Fitting a nanobody to 7,8-dihydroneopterin aldolase

How can a binder cover a largely helical surface where greasy side chains lie among charged ones? It must shield the hydrocarbon from water without stranding the charges. That is the problem at this site on 7,8-dihydroneopterin aldolase from Colwelliaceae. All structures and binding effects here come from computation rather than experiment.

Target: MSSIYVEELEIYAILGITEEERKNKQKLIIDYWIDADIGRAMLSDDIDDCVNYRTINKKILEVVLNSSYKTIERLLGVLLDLIISFDGVLHVKLKVAKPGALRYTKNVSITAERSA

Starting nanobody: QVQLQESGGGLVQAGGSLRLSCAASGSILSFGNVGWYRQAPGKEREFVAGIPGYSSTKYADSVKGRFTISRDNAKNTVYLQMNSLKPEDTAVYYCAVIKLDATIGQLSNLSKVKYWGQGTQVTVSS

In silico complex, binder last:
Amino acid sequence: MSSIYVEELEIYAILGITEEERKNKQKLIIDYWIDADIGRAMLSDDIDDCVNYRTINKKILEVVLNSSYKTIERLLGVLLDLIISFDGVLHVKLKVAKPGALRYTKNVSITAERSA
Amino acid sequence: QVQLQESGGGLVQAGGSLRLSCAASGSILSFGNVGWYRQAPGKEREFVAGIPGYSSTKYADSVKGRFTISRDNAKNTVYLQMNSLKPEDTAVYYCAVIKLDATIGQLSNLSKVKYWGQGTQVTVSS
């Protein structure tokens, strides 16, 4: 079992409940780890044996850019459902960070995990 | 395991309309590649309509202009509005979630379906 790490995806999205949050996109930083069996892909040069991390990332962007969830927890749940739905994904860990959410901190983040 | 549940089937006279609904646990219908398929008695299951993620909808030629697929992300529900129904539309209709890496041209390929619903009967009388 191997883990694919996608580091610090930066994206602007609608998230939150205040009038300002409903109108203005805010920066989010997303990290995710995908556990998959990559043993066959390591032996073959066949793209069909690989977890398609490019397609996973593209779908995450599509969902987040078209979203307007009220809570970070709901966004996490949606993204976990999305990633675990790809063939070959055995486990996902997801972290969503809001830069500058607390004074004098780099960011505040919430982490969640799900197994297939 | 995602569970899909269709509703809205029934008996209708030719020329009539029905609206099918597909509900699922979780959020997969809000972002997924979703399709409607049908199986008439003695025939193979066939593609009817698809709504891939945030891409264009696709329809089988036999239903174009009469059927409309749509998505309500707030309700995590996908609909099939069926107008101008004909007796040849009689079938069990299935909601399905197609693999997220499938292309729009692959919606007719049943091997690309990841989850099937239980089906709902539509009967169109002459």

Numbering runs sequentially along each chain. Mutations are always in the nanobody, and each mutant is compared with the template, the best design so far.

Nanobody Gly26 in CDR1 grazes target Asp81, and Leu100 in CDR3 rests against target Phe86. What do G26S and L100I do together?

Prediction: Computed binding goes up, and both mutations enter the template. Ser26 still only grazes Asp81, while Ile100 reaches target Lys59 and Leu82 as well as Phe86. Its branched shape may suit this patch, though neither mutation can be credited alone.

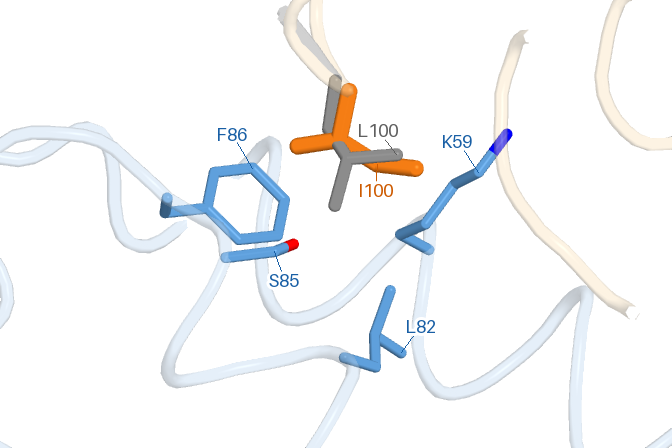
L100I beside target Lys59, Leu82 and Phe86, with the old side chain gray, the new one orange and the target's residues blue. Here and below, any dashes link polar atoms that lie close in one sampled model; the text counts only contacts that most of the models share.

Phe31 in CDR1 lies against target Val63, Val78, Asp81 and Leu82, while Leu110 in CDR3 makes no steady contact. What if F31Y and L110P accompany the reversions S26G and I100L?

Prediction: The set is predicted to weaken binding, and the mutant cannot be placed reliably. A tyrosine hydroxyl may be unwelcome in this largely greasy spot, but the mutations are confounded.

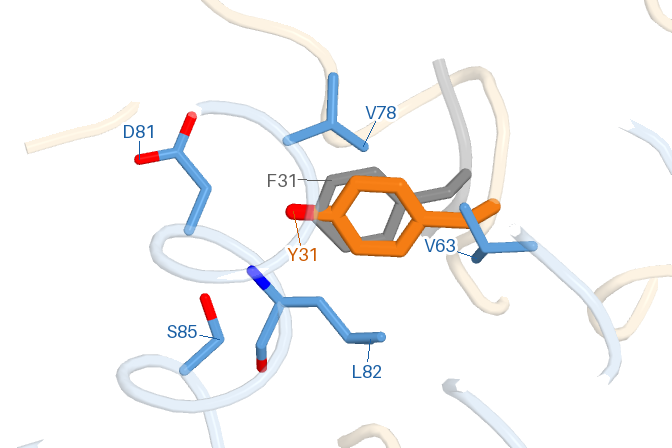
F31Y near target Val63, Val78, Asp81 and Leu82.

Ile28 in CDR1 only brushes target Ser85. How does I28P fare?

Prediction: Computed binding drops sharply, with no dependable binding geometry. So slight a contact cannot explain this, and Ile28 may instead support the loop's shape.

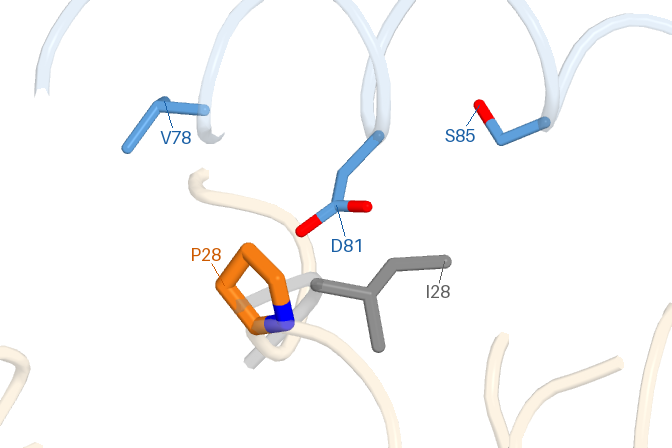
I28P, laid onto the earlier design's pose, near target Val78, Asp81 and Ser85.

Ser27 in CDR1 hydrogen-bonds to target Asp81 through both backbone and side chain. What follows from S27G?

Prediction: The mutation is computed to be unfavorable, and the placement becomes uncertain. Glycine offers the target no side chain and probably loosens the loop.

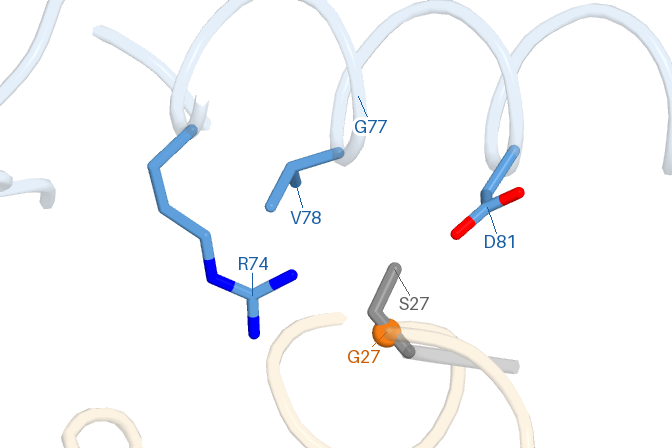
S27G near target Arg74, Val78 and Asp81.

What does I28Q do at the position that skims target Ser85?

Prediction: It is predicted to weaken binding greatly, leaving no trustworthy pose. With glutamine and proline both costly, isoleucine's hydrophobic bulk may be what holds CDR1 in shape.

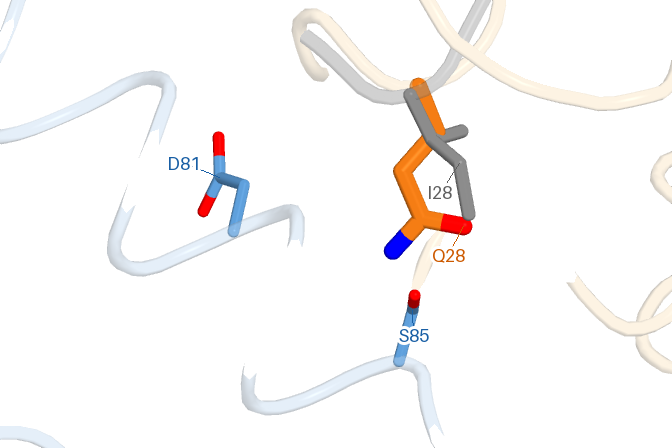
I28Q near target Asp81 and Ser85.

Phe31 covers the target's valines and Leu82, whereas Gly53 in CDR2 has no steady partner. What about F31M with G53R?

Prediction: Computed binding falls steeply, and the complex is poorly defined. Methionine lacks the flat ring and arginine may crowd CDR2, so either could be responsible.

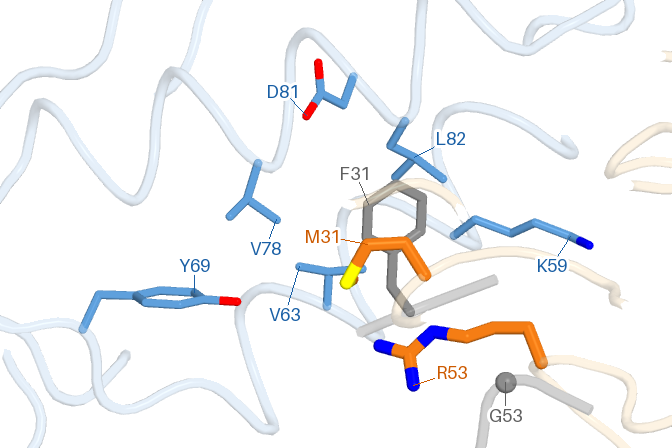
F31M and G53R with target Lys59, Val63, Val78 and Leu82.

Ile100 meets target Lys59, Leu82 and Phe86, and Leu110 has no lasting contact. What happens with just I100L and L110P?

Prediction: Computed binding is about the same, and the template stays. Leu100 misses Lys59 but keeps Leu82 and Phe86, and Pro110 finds no partner. Either aliphatic side chain seems to serve at position 100.

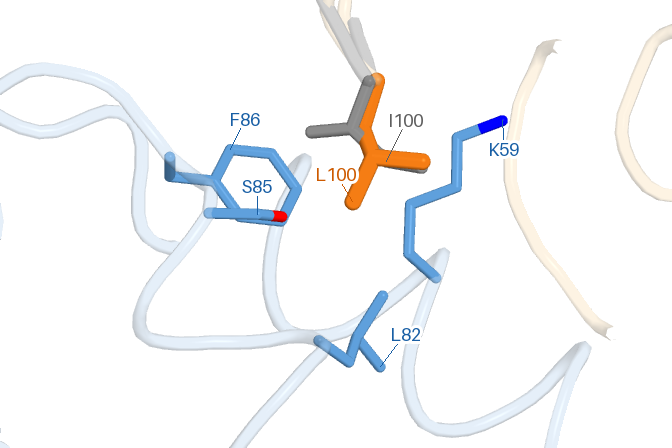
I100L beside target Lys59, Leu82 and Phe86.

Tyr54 in CDR2 lies along target Glu62, Val63 and Asn66, sharing Val63 with Phe31. What is the effect of F31S plus Y54L?

Prediction: The pair is computed to be highly unfavorable, with no reliable pose. Removing both rings probably uncovers much of the hydrophobic surface, though their separate shares are unknown.

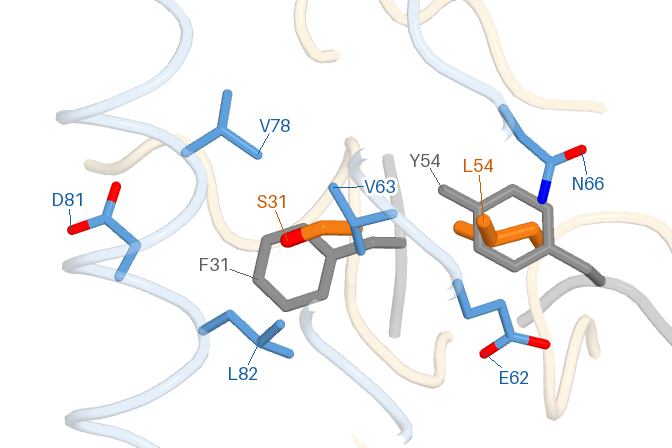
F31S and Y54L with target Glu62, Val63, Asn66 and Leu82.

Ser26 and Ser27 adjoin target Asp81, Gly53 has no steady contact, and Asp101 in CDR3 grazes target Thr55 and Phe86. How do S26Y, S27R, G53K and D101G fare together?

Prediction: Computed binding goes far down, and the mutant's position is uncertain. Added bulk or positive charge near target Arg74 and Lys59 might be the cause, but no mutation is isolated.

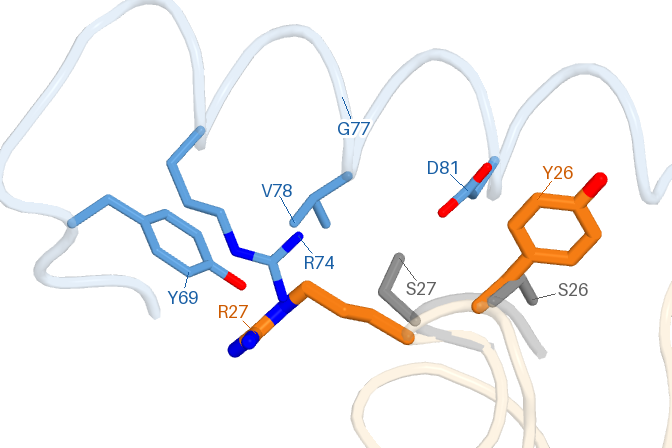
S27R and S26Y, laid onto the earlier design's pose, near target Arg74, Val78 and Asp81.

Ser26 makes only glancing contact with target Asp81. What does S26G do alone?

Prediction: Computed binding is essentially unchanged, so Ser26 stays. Glycine grazes Asp81 too, suggesting that the hydroxyl adds little. Since I100L with L110P is also neutral, F31Y becomes the likeliest cause of the loss when all four are combined.

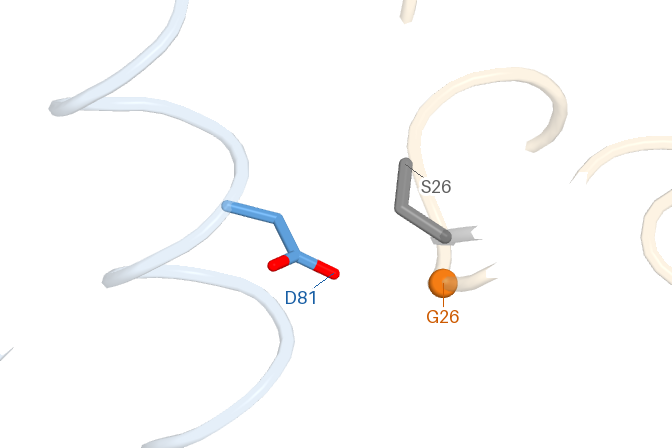
S26G beside target Asp81.

Ser27 holds target Asp81 by side-chain and backbone hydrogen bonds. What comes of S27Y?

Prediction: It is predicted to strengthen binding and joins the template. Tyr27 keeps the backbone bond and spreads over target Arg74, Gly77, Val78 and Asp81. Glycine leaves an open patch on the target helix, and covering it probably outweighs losing serine's side-chain bond.

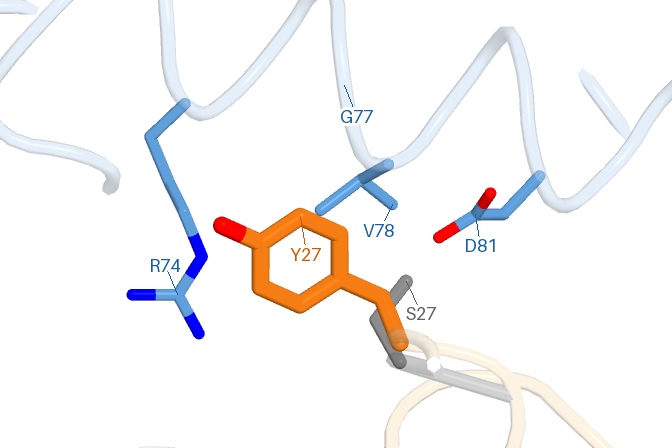
S27Y against target Arg74, Gly77, Val78 and Asp81.

With Tyr27 on that patch and Ser26 at the edge of target Asp81, what do S26Y and Y27K do?

Prediction: They are computed to be strongly unfavorable, and no pose is dependable. Lysine sacrifices the ring and may repel target Arg74. However, both mutants with a basic residue at 27 also carry Tyr26, which could itself be at fault.

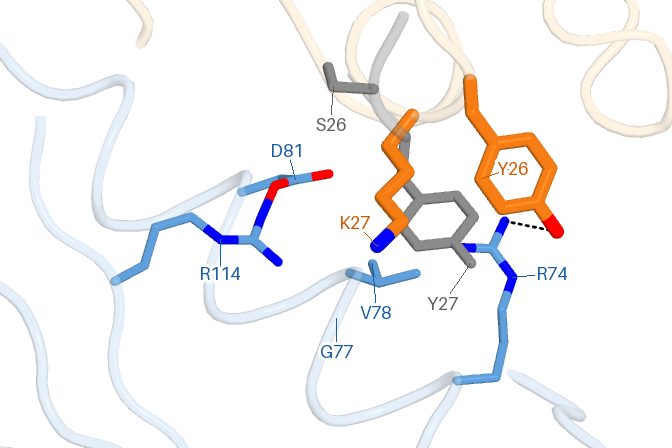
Y27K and S26Y near target Arg74, Gly77, Val78 and Asp81.

Ile104 in CDR3 has no steady contact with the target. What is expected of I104P?

Prediction: Computed binding goes up, and the template takes Pro104. It gains no contact, so the effect may be indirect, perhaps through a stiffer loop.

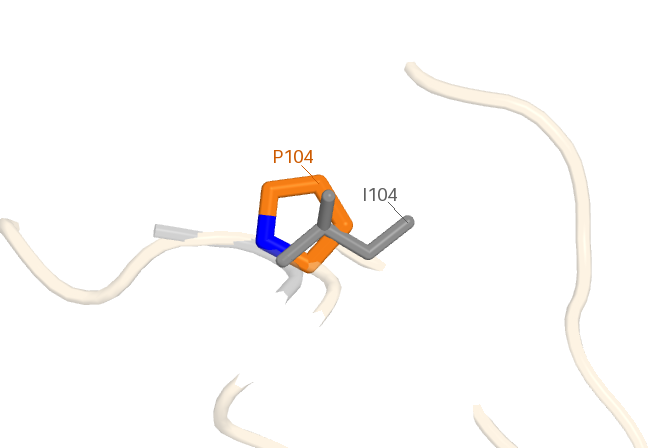
I104P, with no target residue close enough to be drawn.

Asp101 now brushes only target Thr55, and Leu110 remains without a partner. What about D101T with L110E?

Prediction: The pair is computed to be favorable and is carried forward. Thr101 settles against target Phe86, where a methyl group plausibly suits the ring better than a carboxylate. Glu110 makes no steady contact but may still contribute.

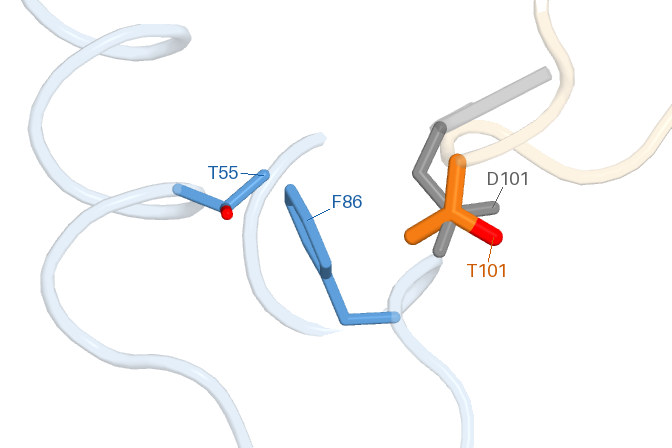
D101T near target Thr55 and Phe86.

Lys99 in CDR3 forms a salt bridge with target Asp87, and Ile100 spans target Lys59, Leu82 and Phe86. What results from K99I with I100L?

Prediction: These mutations are predicted to weaken binding. The salt bridge disappears, Leu100 retains only Phe86, and Thr101 loses its contact with that ring. The loop may have shifted, so the missing charge need not be the cause.

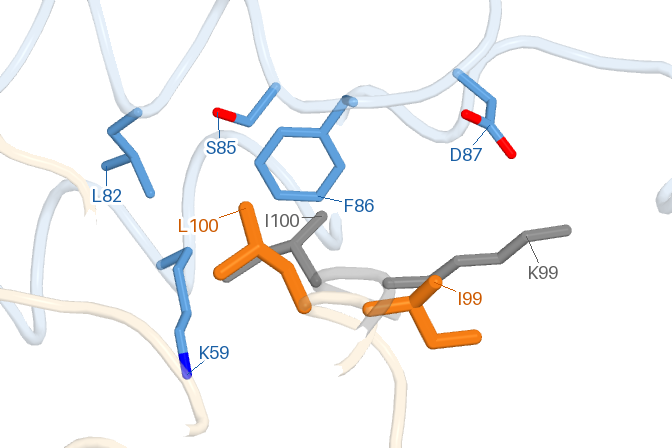
I100L and K99I near target Lys59, Leu82, Phe86 and Asp87.

Pro52 and Ser55 in CDR2 and Ile98 in CDR3 lack steady contacts, while Lys99 pairs with target Asp87. How do P52V, S55G, I98L and K99P fare?

Prediction: Computed binding goes up, and all four are kept. None of the new residues contacts the target steadily. The Lys99 salt bridge goes, Phe31 leaves target Val63 and Val78, and nanobody Lys114 loses its hydrogen bond to the backbone of target Ser85. The contacts do not explain the gain, which may reflect loop shape.

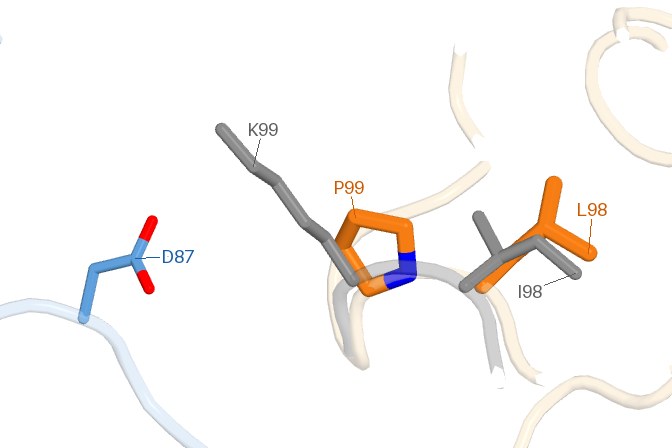
K99P and I98L near target Asp87.

This last mutant is the best overall, with far stronger predicted binding than the start and a confidently modelled interface.

Final nanobody: QVQLQESGGGLVQAGGSLRLSCAASSYILSFGNVGWYRQAPGKEREFVAGIVGYGSTKYADSVKGRFTISRDNAKNTVYLQMNSLKPEDTAVYYCAVLPITATPGQLSNESKVKYWGQGTQVTVSS

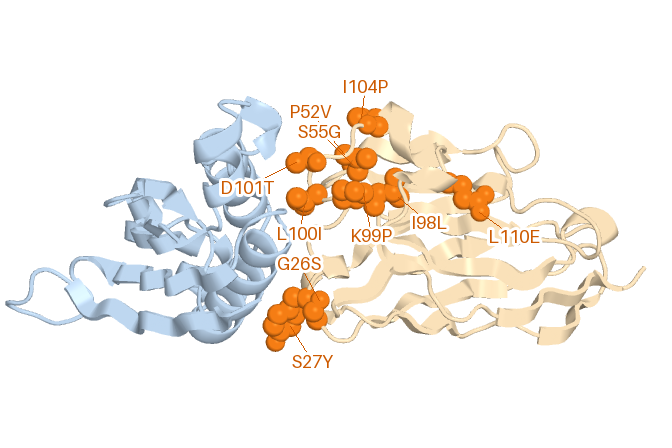
The final complex, with the target pale blue, the binder pale orange and side chains that differ from the start as orange spheres.

What does this target want? The predictions favor nanobody aromatics along its helices: Tyr27 over Arg74, Gly77, Val78 and Asp81, Phe31 against Asp81 and Leu82, and Tyr54 along Glu62, Val63 and Asn66. Of these, only position 27 is tested alone. They also favor an aliphatic residue at 100 and threonine at 101 beside target Phe86, backed by Ile28 and Pro104. At the rim, nanobody Lys114 pairs with target Asp87, and framework Asn73 and Ala74 make backbone hydrogen bonds to target Arg74. The Lys99 salt bridge appears dispensable.

The predictions disfavor glycine at 27 and proline or glutamine at 28. With less certainty, because these mutations come in groups, they discourage replacing Phe31 or Tyr54, placing tyrosine at 26, or putting long basic side chains at 27 or 53.